# Shaping an antibody against the ATP synthase CF1 epsilon subunit

The target was the ATP synthase CF1 epsilon subunit from Eustigmatophyceae.

Target sequence: MLLKTKIIATNRTVEHKVQQAVLPTLSGEIGILPNHIPILTGLETGVVRLKIDGRWLPIIIVDGIAKVNNNELVLIVRILEEIQDLGEITLDQAKQALTEATEACTKATNPKDRLLATINFRRTLARYQALAFSANSSQI

Starting antibody Fv: VH: QVQLQQSGPDVVRPGVSVKISCKGSGYGFDALYTHWVKQSHAKSLEWIGVINFEKGKTKYNQKFKGKAAITVDKSSSTAYLELARLTSEDSAIYYCASNFGDNGMEYWGQGTSVTVSS VL: DIVLTQSPATLSVTPGDSVSLSCRASQTVAFLLHWYQQKSHESPRLLIKYVVELASGIPSRFSGSGSGTDFTLSINSVETEDFGMYFCQQSESYPYTFGAGTKLELK

Co-folded model of the target and the binder:
Amino acid sequence: MLLKTKIIATNRTVEHKVQQAVLPTLSGEIGILPNHIPILTGLETGVVRLKIDGRWLPIIIVDGIAKVNNNELVLIVRILEEIQDLGEITLDQAKQALTEATEACTKATNPKDRLLATINFRRTLARYQALAFSANSSQI
Amino acid sequence: QVQLQQSGPDVVRPGVSVKISCKGSGYGFDALYTHWVKQSHAKSLEWIGVINFEKGKTKYNQKFKGKAAITVDKSSSTAYLELARLTSEDSAIYYCASNFGDNGMEYWGQGTSVTVSS
Amino acid sequence: DIVLTQSPATLSVTPGDSVSLSCRASQTVAFLLHWYQQKSHESPRLLIKYVVELASGIPSRFSGSGSGTDFTLSINSVETEDFGMYFCQQSESYPYTFGAGTKLELK
């Protein structure tokens, strides 16, 4: 049994039939299996994981909502990035960017800078996590 | 959510081996990396190694090469830790723990006590 | 191997106190530093990942900061349920390593 999945961003729609989906929701990660009960939930910036043909595909999203109904999962997001969209960014470059983002969170001295640093940290973390999952990692 | 259930405690004699199981359940479990961690009664935590559940590839702490073997059985959603040629220094609580790569270890089994008795 | 040195070894406090626990790495671990709580007879529980991000379900009185080699876990207004062991752990390089822990106990 497969779950029809659409991810809709401003200028792009991605469609897959998936065995499972793992979503970064506001209350933590949740799993969606085929024939899941209807839900509507907010999404945080993070990595959506889709199981397709026995393999997991990571997709980076920035803010959105998820709706499940009639064995269809629809994500409406502000930004969608796949690994191919990141170009030639290496895992080491993504680690460096995330190191800088973490330092900015630590150094923030007022609420506005802290908010901006947190937003950038979450986007940078999602890109790092997707790349670390990909085949260019020296990890297992 | 992901849950990890480990096999029960073992009391064994020196020189034998034991095999500890870690059965996973919940959505996305098979996307996880499974780690094994040793906790001696009065000591800090030691990382033994990790297996990519999907790909079956492993990495070991050099301290445990030749001592530990990590495997998975995809059909039963179970990871295993086998400890060979046990000595009293192997007496400890052994945990399985899982994450999505470089994250902290978010999901933990309840622990399996291994006691090596002379 | 990367050595993580936690200090103090024991921290005795009264509920309501605010505290900071230190973790120092023998070489940079960048952002790959995580914190765990372990209560008596329980498994470790992830508190903070990537230095600053609270794990799911962790109260906002917990926070993390630091970079490179020096890291801090802060607890604002300790509650009685917070007593136990606290460990830092790095995932920058294999083997992953843990600190020896800080025991947070009632004064």

Every structure and every effect on binding that follows came from a computer's assessment of the interface, and none was measured.

## The loops facing Trp56 and Tyr128

The first mutant put valine in place of H:Asp30, histidine in place of H:Glu54, leucine in place of H:Asp102 and leucine in place of L:Phe31. Predicted affinity fell steeply, so the starting antibody remained the working design. (H: and L: mark the antibody's heavy and light chains, each numbered sequentially; target residues have no prefix.)

H:Asp30 had formed a salt bridge with Lys51, H:Asp102 had hydrogen-bonded to Tyr128, and L:Phe31 had nestled among Lys95, Leu98, Thr99 and Tyr128. H:Glu54 had only grazed the target. The mutant could not be placed reliably, leaving the responsible change unknown.

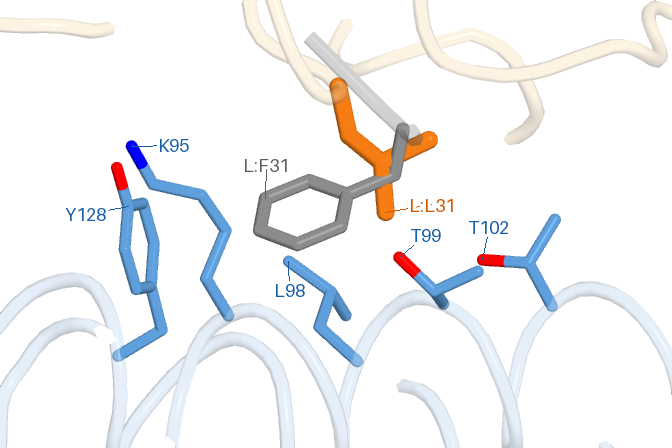
Leucine in place of L:Phe31, with the old side chain gray, the new one orange, and target residues including Lys95, Leu98 and Tyr128 blue. In every panel, a dashed line is a polar contact in that particular model; the text counts only contacts that most of the models share.

With leucine in place of H:Gly28 and isoleucine in place of H:Ala31, the modelled interface improved. The glycine had offered a backbone hydrogen bond to Gln20. Now H:Tyr27 supplied such a bond, while leucine lay against Val22, Glu29 and Ile30. Isoleucine kept alanine's contact with Trp56 and also reached Val22. Larger hydrophobic side chains probably covered these target strands better, though neither could be credited alone. Both entered the working design.

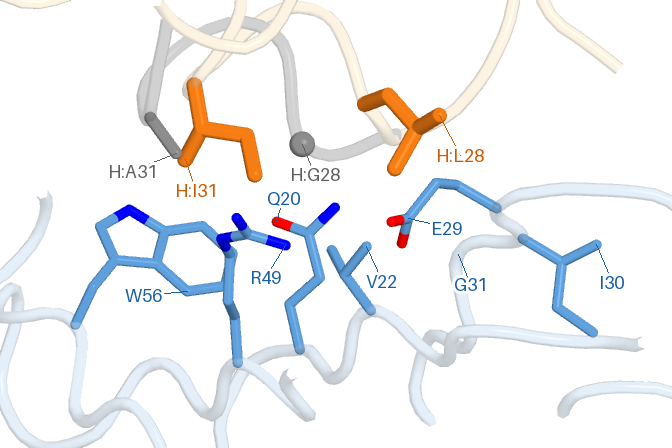
Leucine in place of H:Gly28 and isoleucine in place of H:Ala31, with Val22, Glu29, Ile30 and Trp56.

Next came alanine in place of H:Ile31 and tyrosine in place of L:Leu32, a pair that came out far behind in the prediction. Alanine held Trp56 but lost Val22. Tyrosine hydrogen-bonded to Tyr128, which leucine had only brushed, but the antibody shifted. It gained bonds to the backbone of Leu26 and Glu29 while losing, among other contacts, the bond to Gln20. The new hydrogen bonds apparently did not make up for the disturbed fit.

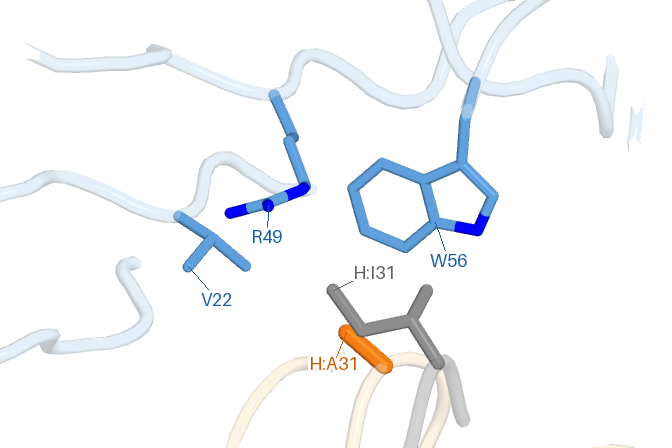
Alanine in place of H:Ile31, with Val22, Arg49 and Trp56.

## Around the terminal Ile140

Aspartate in place of H:Asn52 was predicted to be tolerated, with no gain, and was not kept. Both side chains rested against Ile140, but only asparagine hydrogen-bonded to its backbone. Aspartate lacks the amide donor, so the result suggested that this bond contributed little.

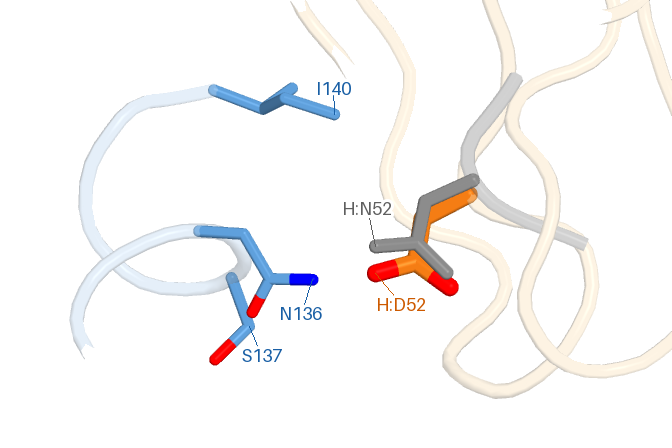
Aspartate in place of H:Asn52, with Asn136, Ser137 and Ile140.

With leucine in place of H:Tyr33, predicted affinity rose, and the change joined the working design. Both residues met Ile140, so the contacts alone did not explain the gain. Perhaps a compact aliphatic side chain fitted that isoleucine better than a bulky ring with a polar tip.

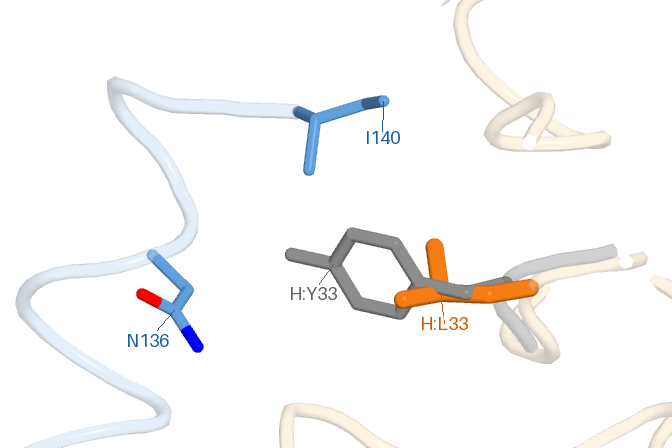
Leucine in place of H:Tyr33, with Asn136 and Ile140.

Asparagine in place of H:Glu54, together with methionine in place of H:Lys57, left predicted affinity about level. The glutamate had by now formed a salt bridge with Lys51, which asparagine gave up. Methionine settled against Ile140, where lysine had made only glancing contact, and H:Ile31 reached Arg49 and Phe133. Added packing may have offset the lost charge pair. Neither change was retained.

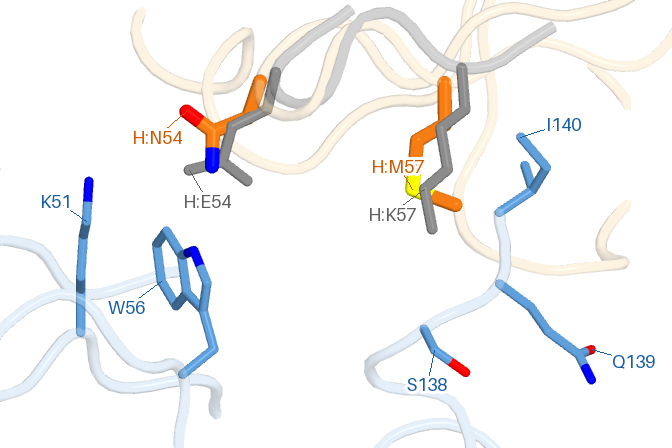
Methionine in place of H:Lys57 and asparagine in place of H:Glu54, with Lys51, Trp56 and Ile140.

## The third heavy-chain loop and its neighbours

Arginine in place of H:Asp102 was predicted to be damaging. Aspartate had both leaned on Tyr128 and hydrogen-bonded to it, whereas arginine found no lasting partner. The bond from H:Tyr27 to Gln20 also disappeared. This single change suggested that the site preferred a short hydrogen-bond acceptor to a long, positively charged donor.

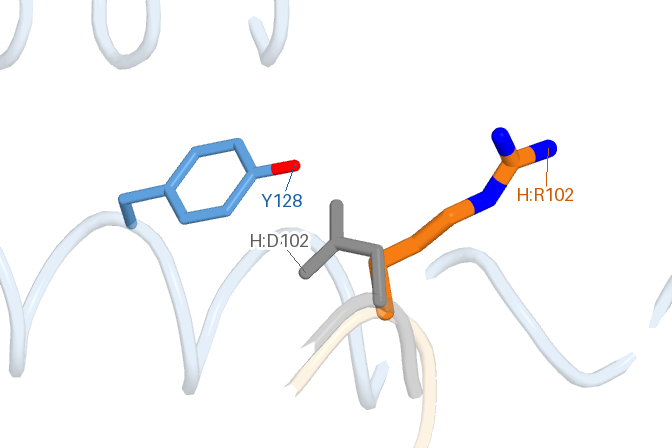
Arginine in place of H:Asp102, with Tyr128.

Another mutant combined glycine in place of H:Ile31, tyrosine in place of H:Leu33, glutamate in place of L:Leu32 and phenylalanine in place of L:Tyr94. The modelled interface deteriorated. Glycine scarcely reached Trp56, and H:Leu28 lost Val22. Tyrosine still met Ile140, glutamate engaged nothing consistently, and phenylalanine found Gln139. Thinner hydrophobic cover and the reversal of the earlier gain at H:Leu33 were both plausible causes.

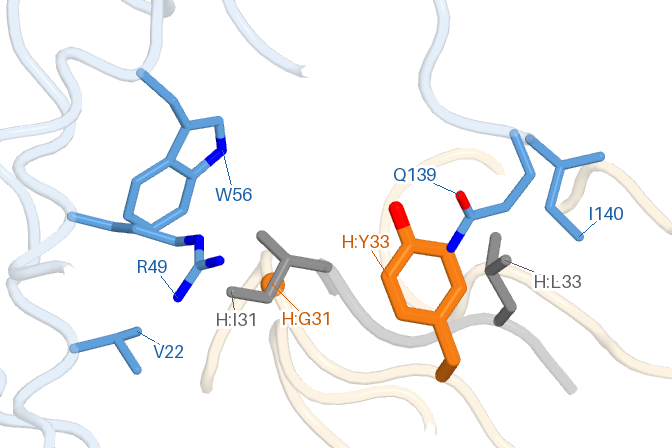
Glycine in place of H:Ile31 and tyrosine in place of H:Leu33, with Val22, Trp56 and Ile140.

With asparagine in place of H:Lys55 and tyrosine in place of H:Asp102, predicted affinity fell sharply. Lysine's hydrogen bond to the Ser137 backbone vanished, and the new tyrosine lay against Ala132 instead of engaging Tyr128. A fresh bond from H:Asn103 to Gln129 did not rescue the mutant. This again pointed to the aspartate, although losing the lysine may have mattered too.

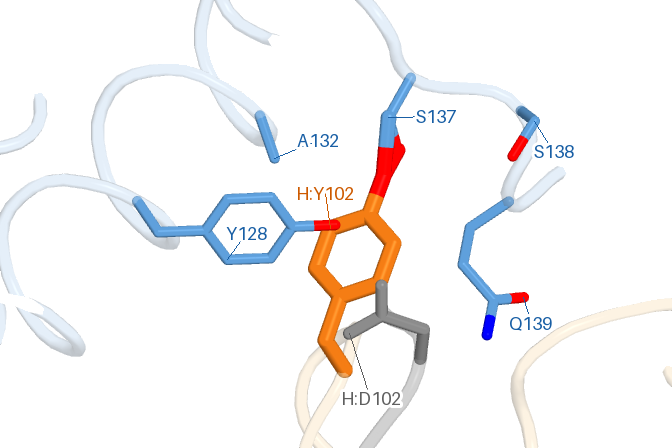
Tyrosine in place of H:Asp102, with Tyr128, Ala132 and Ser137.

Valine in place of H:Ile31 and asparagine in place of H:Gly101 came out about even in the prediction, and the working design stood. Valine preserved the Trp56 contact, suggesting that a slightly smaller branched side chain sufficed. Where glycine had lacked a partner, asparagine merely skimmed Gln129, Ala132 and Phe133.

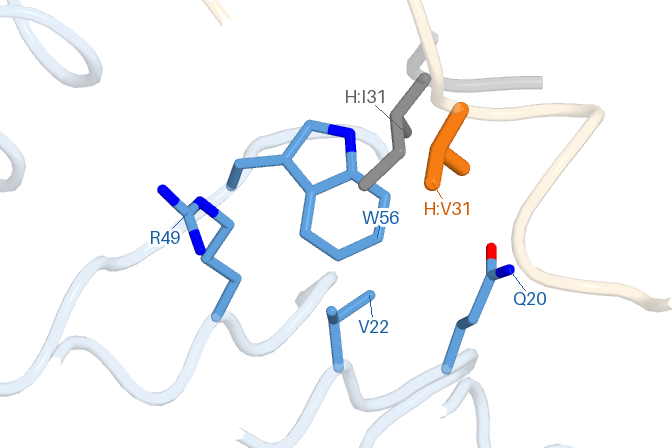
Valine in place of H:Ile31, with Val22, Arg49 and Trp56.

Aspartate in place of H:Asn103 left the modelled interface essentially unchanged and was not adopted in this round. Both residues made only marginal contact with Gln129, so the added charge probably had little to act on.

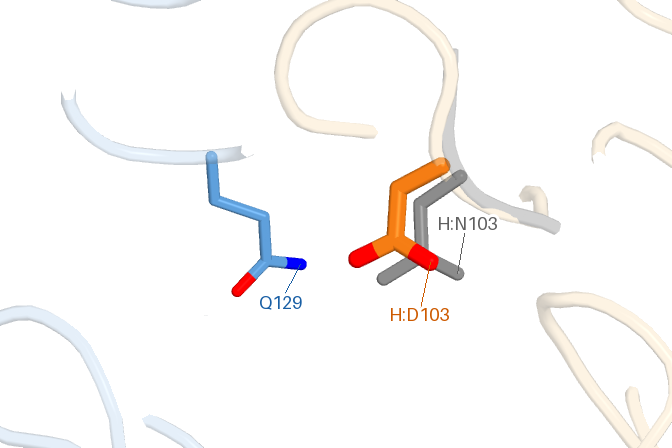
Aspartate in place of H:Asn103, with Gln129.

## The Val22 strand and the Thr102 helix

The next mutant carried valine in place of H:Leu28, tryptophan in place of H:Ile31, alanine in place of L:Val51 and aspartate in place of L:Glu92. It was predicted to be severely damaging. Valine kept Val22 but exchanged Glu29 for Gly31, while tryptophan spread across Arg49, Trp56 and Phe133. Alanine nearly lost Thr102, and aspartate preserved the salt bridge with Lys95.

Elsewhere, the hydrogen bonds from H:Tyr27 to Gln20 and from H:Asp102 to Tyr128 broke. The large ring may have displaced its neighbours, but the shortened side chains could equally have been responsible.

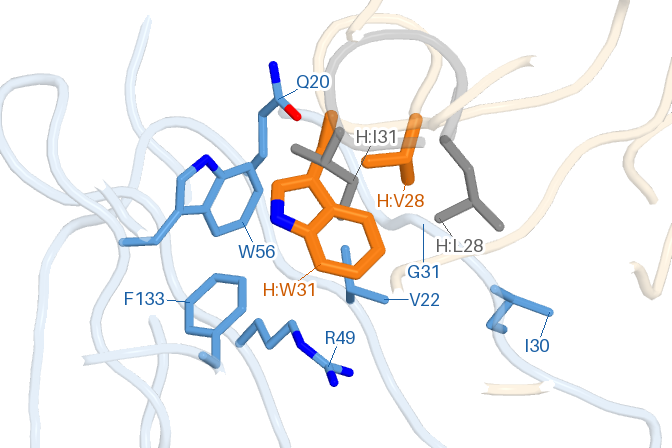
Valine in place of H:Leu28 and tryptophan in place of H:Ile31, with Val22, Arg49, Trp56 and Phe133.

Then came phenylalanine in place of H:Leu28, alanine in place of H:Asn99, aspartate in place of H:Asn103 and leucine in place of L:Val52. This mutant came out ahead in the prediction and became the working design. Phenylalanine covered Ile30 and Gly31 as well as Val22 and Glu29, and L:Leu52 added Thr102 to valine's contacts with Cys105 and Phe121. Aspartate now hydrogen-bonded to Gln129, while alanine, like its predecessor, had no stable partner.

Fuller hydrophobic packing plausibly outweighed a few lost light-chain contacts. No single change could claim the gain, and the aspartate alone had been neutral.

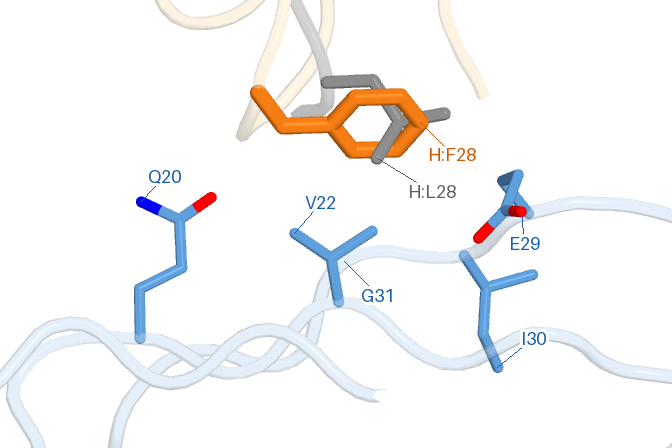
Phenylalanine in place of H:Leu28, with Val22, Glu29, Ile30 and Gly31.

With tyrosine in place of H:Ile51, methionine in place of H:Thr58, tyrosine in place of L:Phe31 and isoleucine in place of L:Val51, the modelled interface deteriorated greatly. Both light-chain positions kept their partners, and both heavy-chain positions stayed peripheral, although H:Asn52 lost its bond to Ile140. That bond had earlier seemed dispensable, so the contacts explained little. An awkwardly buried hydroxyl or crowding within the antibody remained possibilities.

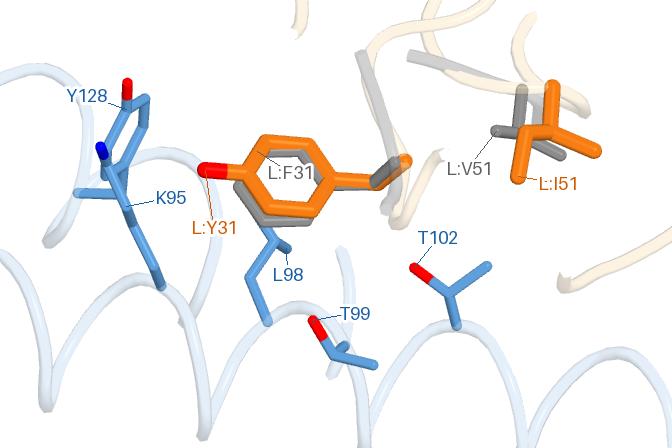
Tyrosine in place of L:Phe31 and isoleucine in place of L:Val51, with Lys95, Leu98, Thr102 and Tyr128.

## The whole interface

The best design carried H:Phe28, H:Ile31, H:Leu33, H:Ala99, H:Asp103 and L:Leu52, and came out far ahead of the starting antibody in the prediction.

Its sequence: VH: QVQLQQSGPDVVRPGVSVKISCKGSGYFFDILLTHWVKQSHAKSLEWIGVINFEKGKTKYNQKFKGKAAITVDKSSSTAYLELARLTSEDSAIYYCASAFGDDGMEYWGQGTSVTVSS VL: DIVLTQSPATLSVTPGDSVSLSCRASQTVAFLLHWYQQKSHESPRLLIKYVLELASGIPSRFSGSGSGTDFTLSINSVETEDFGMYFCQQSESYPYTFGAGTKLELK

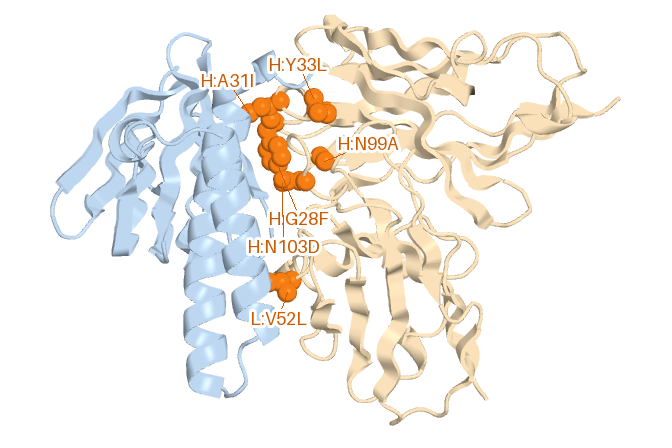
The final complex, with the target pale blue, the antibody pale orange and side chains that differ from the start as orange spheres.

The predictions favored hydrophobic cover at three sites. On the strands, they favored a large side chain such as H:Phe28 over Val22 and Glu29 to Gly31, with medium, branched H:Ile31 or valine against Trp56. At Ile140, they preferred H:Leu33 to tyrosine, the only gain isolated to one change. On the helices, the favored design set L:Phe31 against Leu98 and Tyr128, L:Val51 against Thr102, and L:Leu52 against Cys105 and Phe121.

Among polar contacts, they favored keeping the short acceptor H:Asp102 at Tyr128, and the best design also retained the salt bridge from L:Glu92 to Lys95. Bonds made by H:Asn52 and H:Glu54 appeared more negotiable.

The predictions argued against replacing H:Asp102. With less certainty, because those changes came in groups, they also argued against altering L:Phe31 or L:Val51, and against putting anything tiny or very bulky in place of H:Ile31.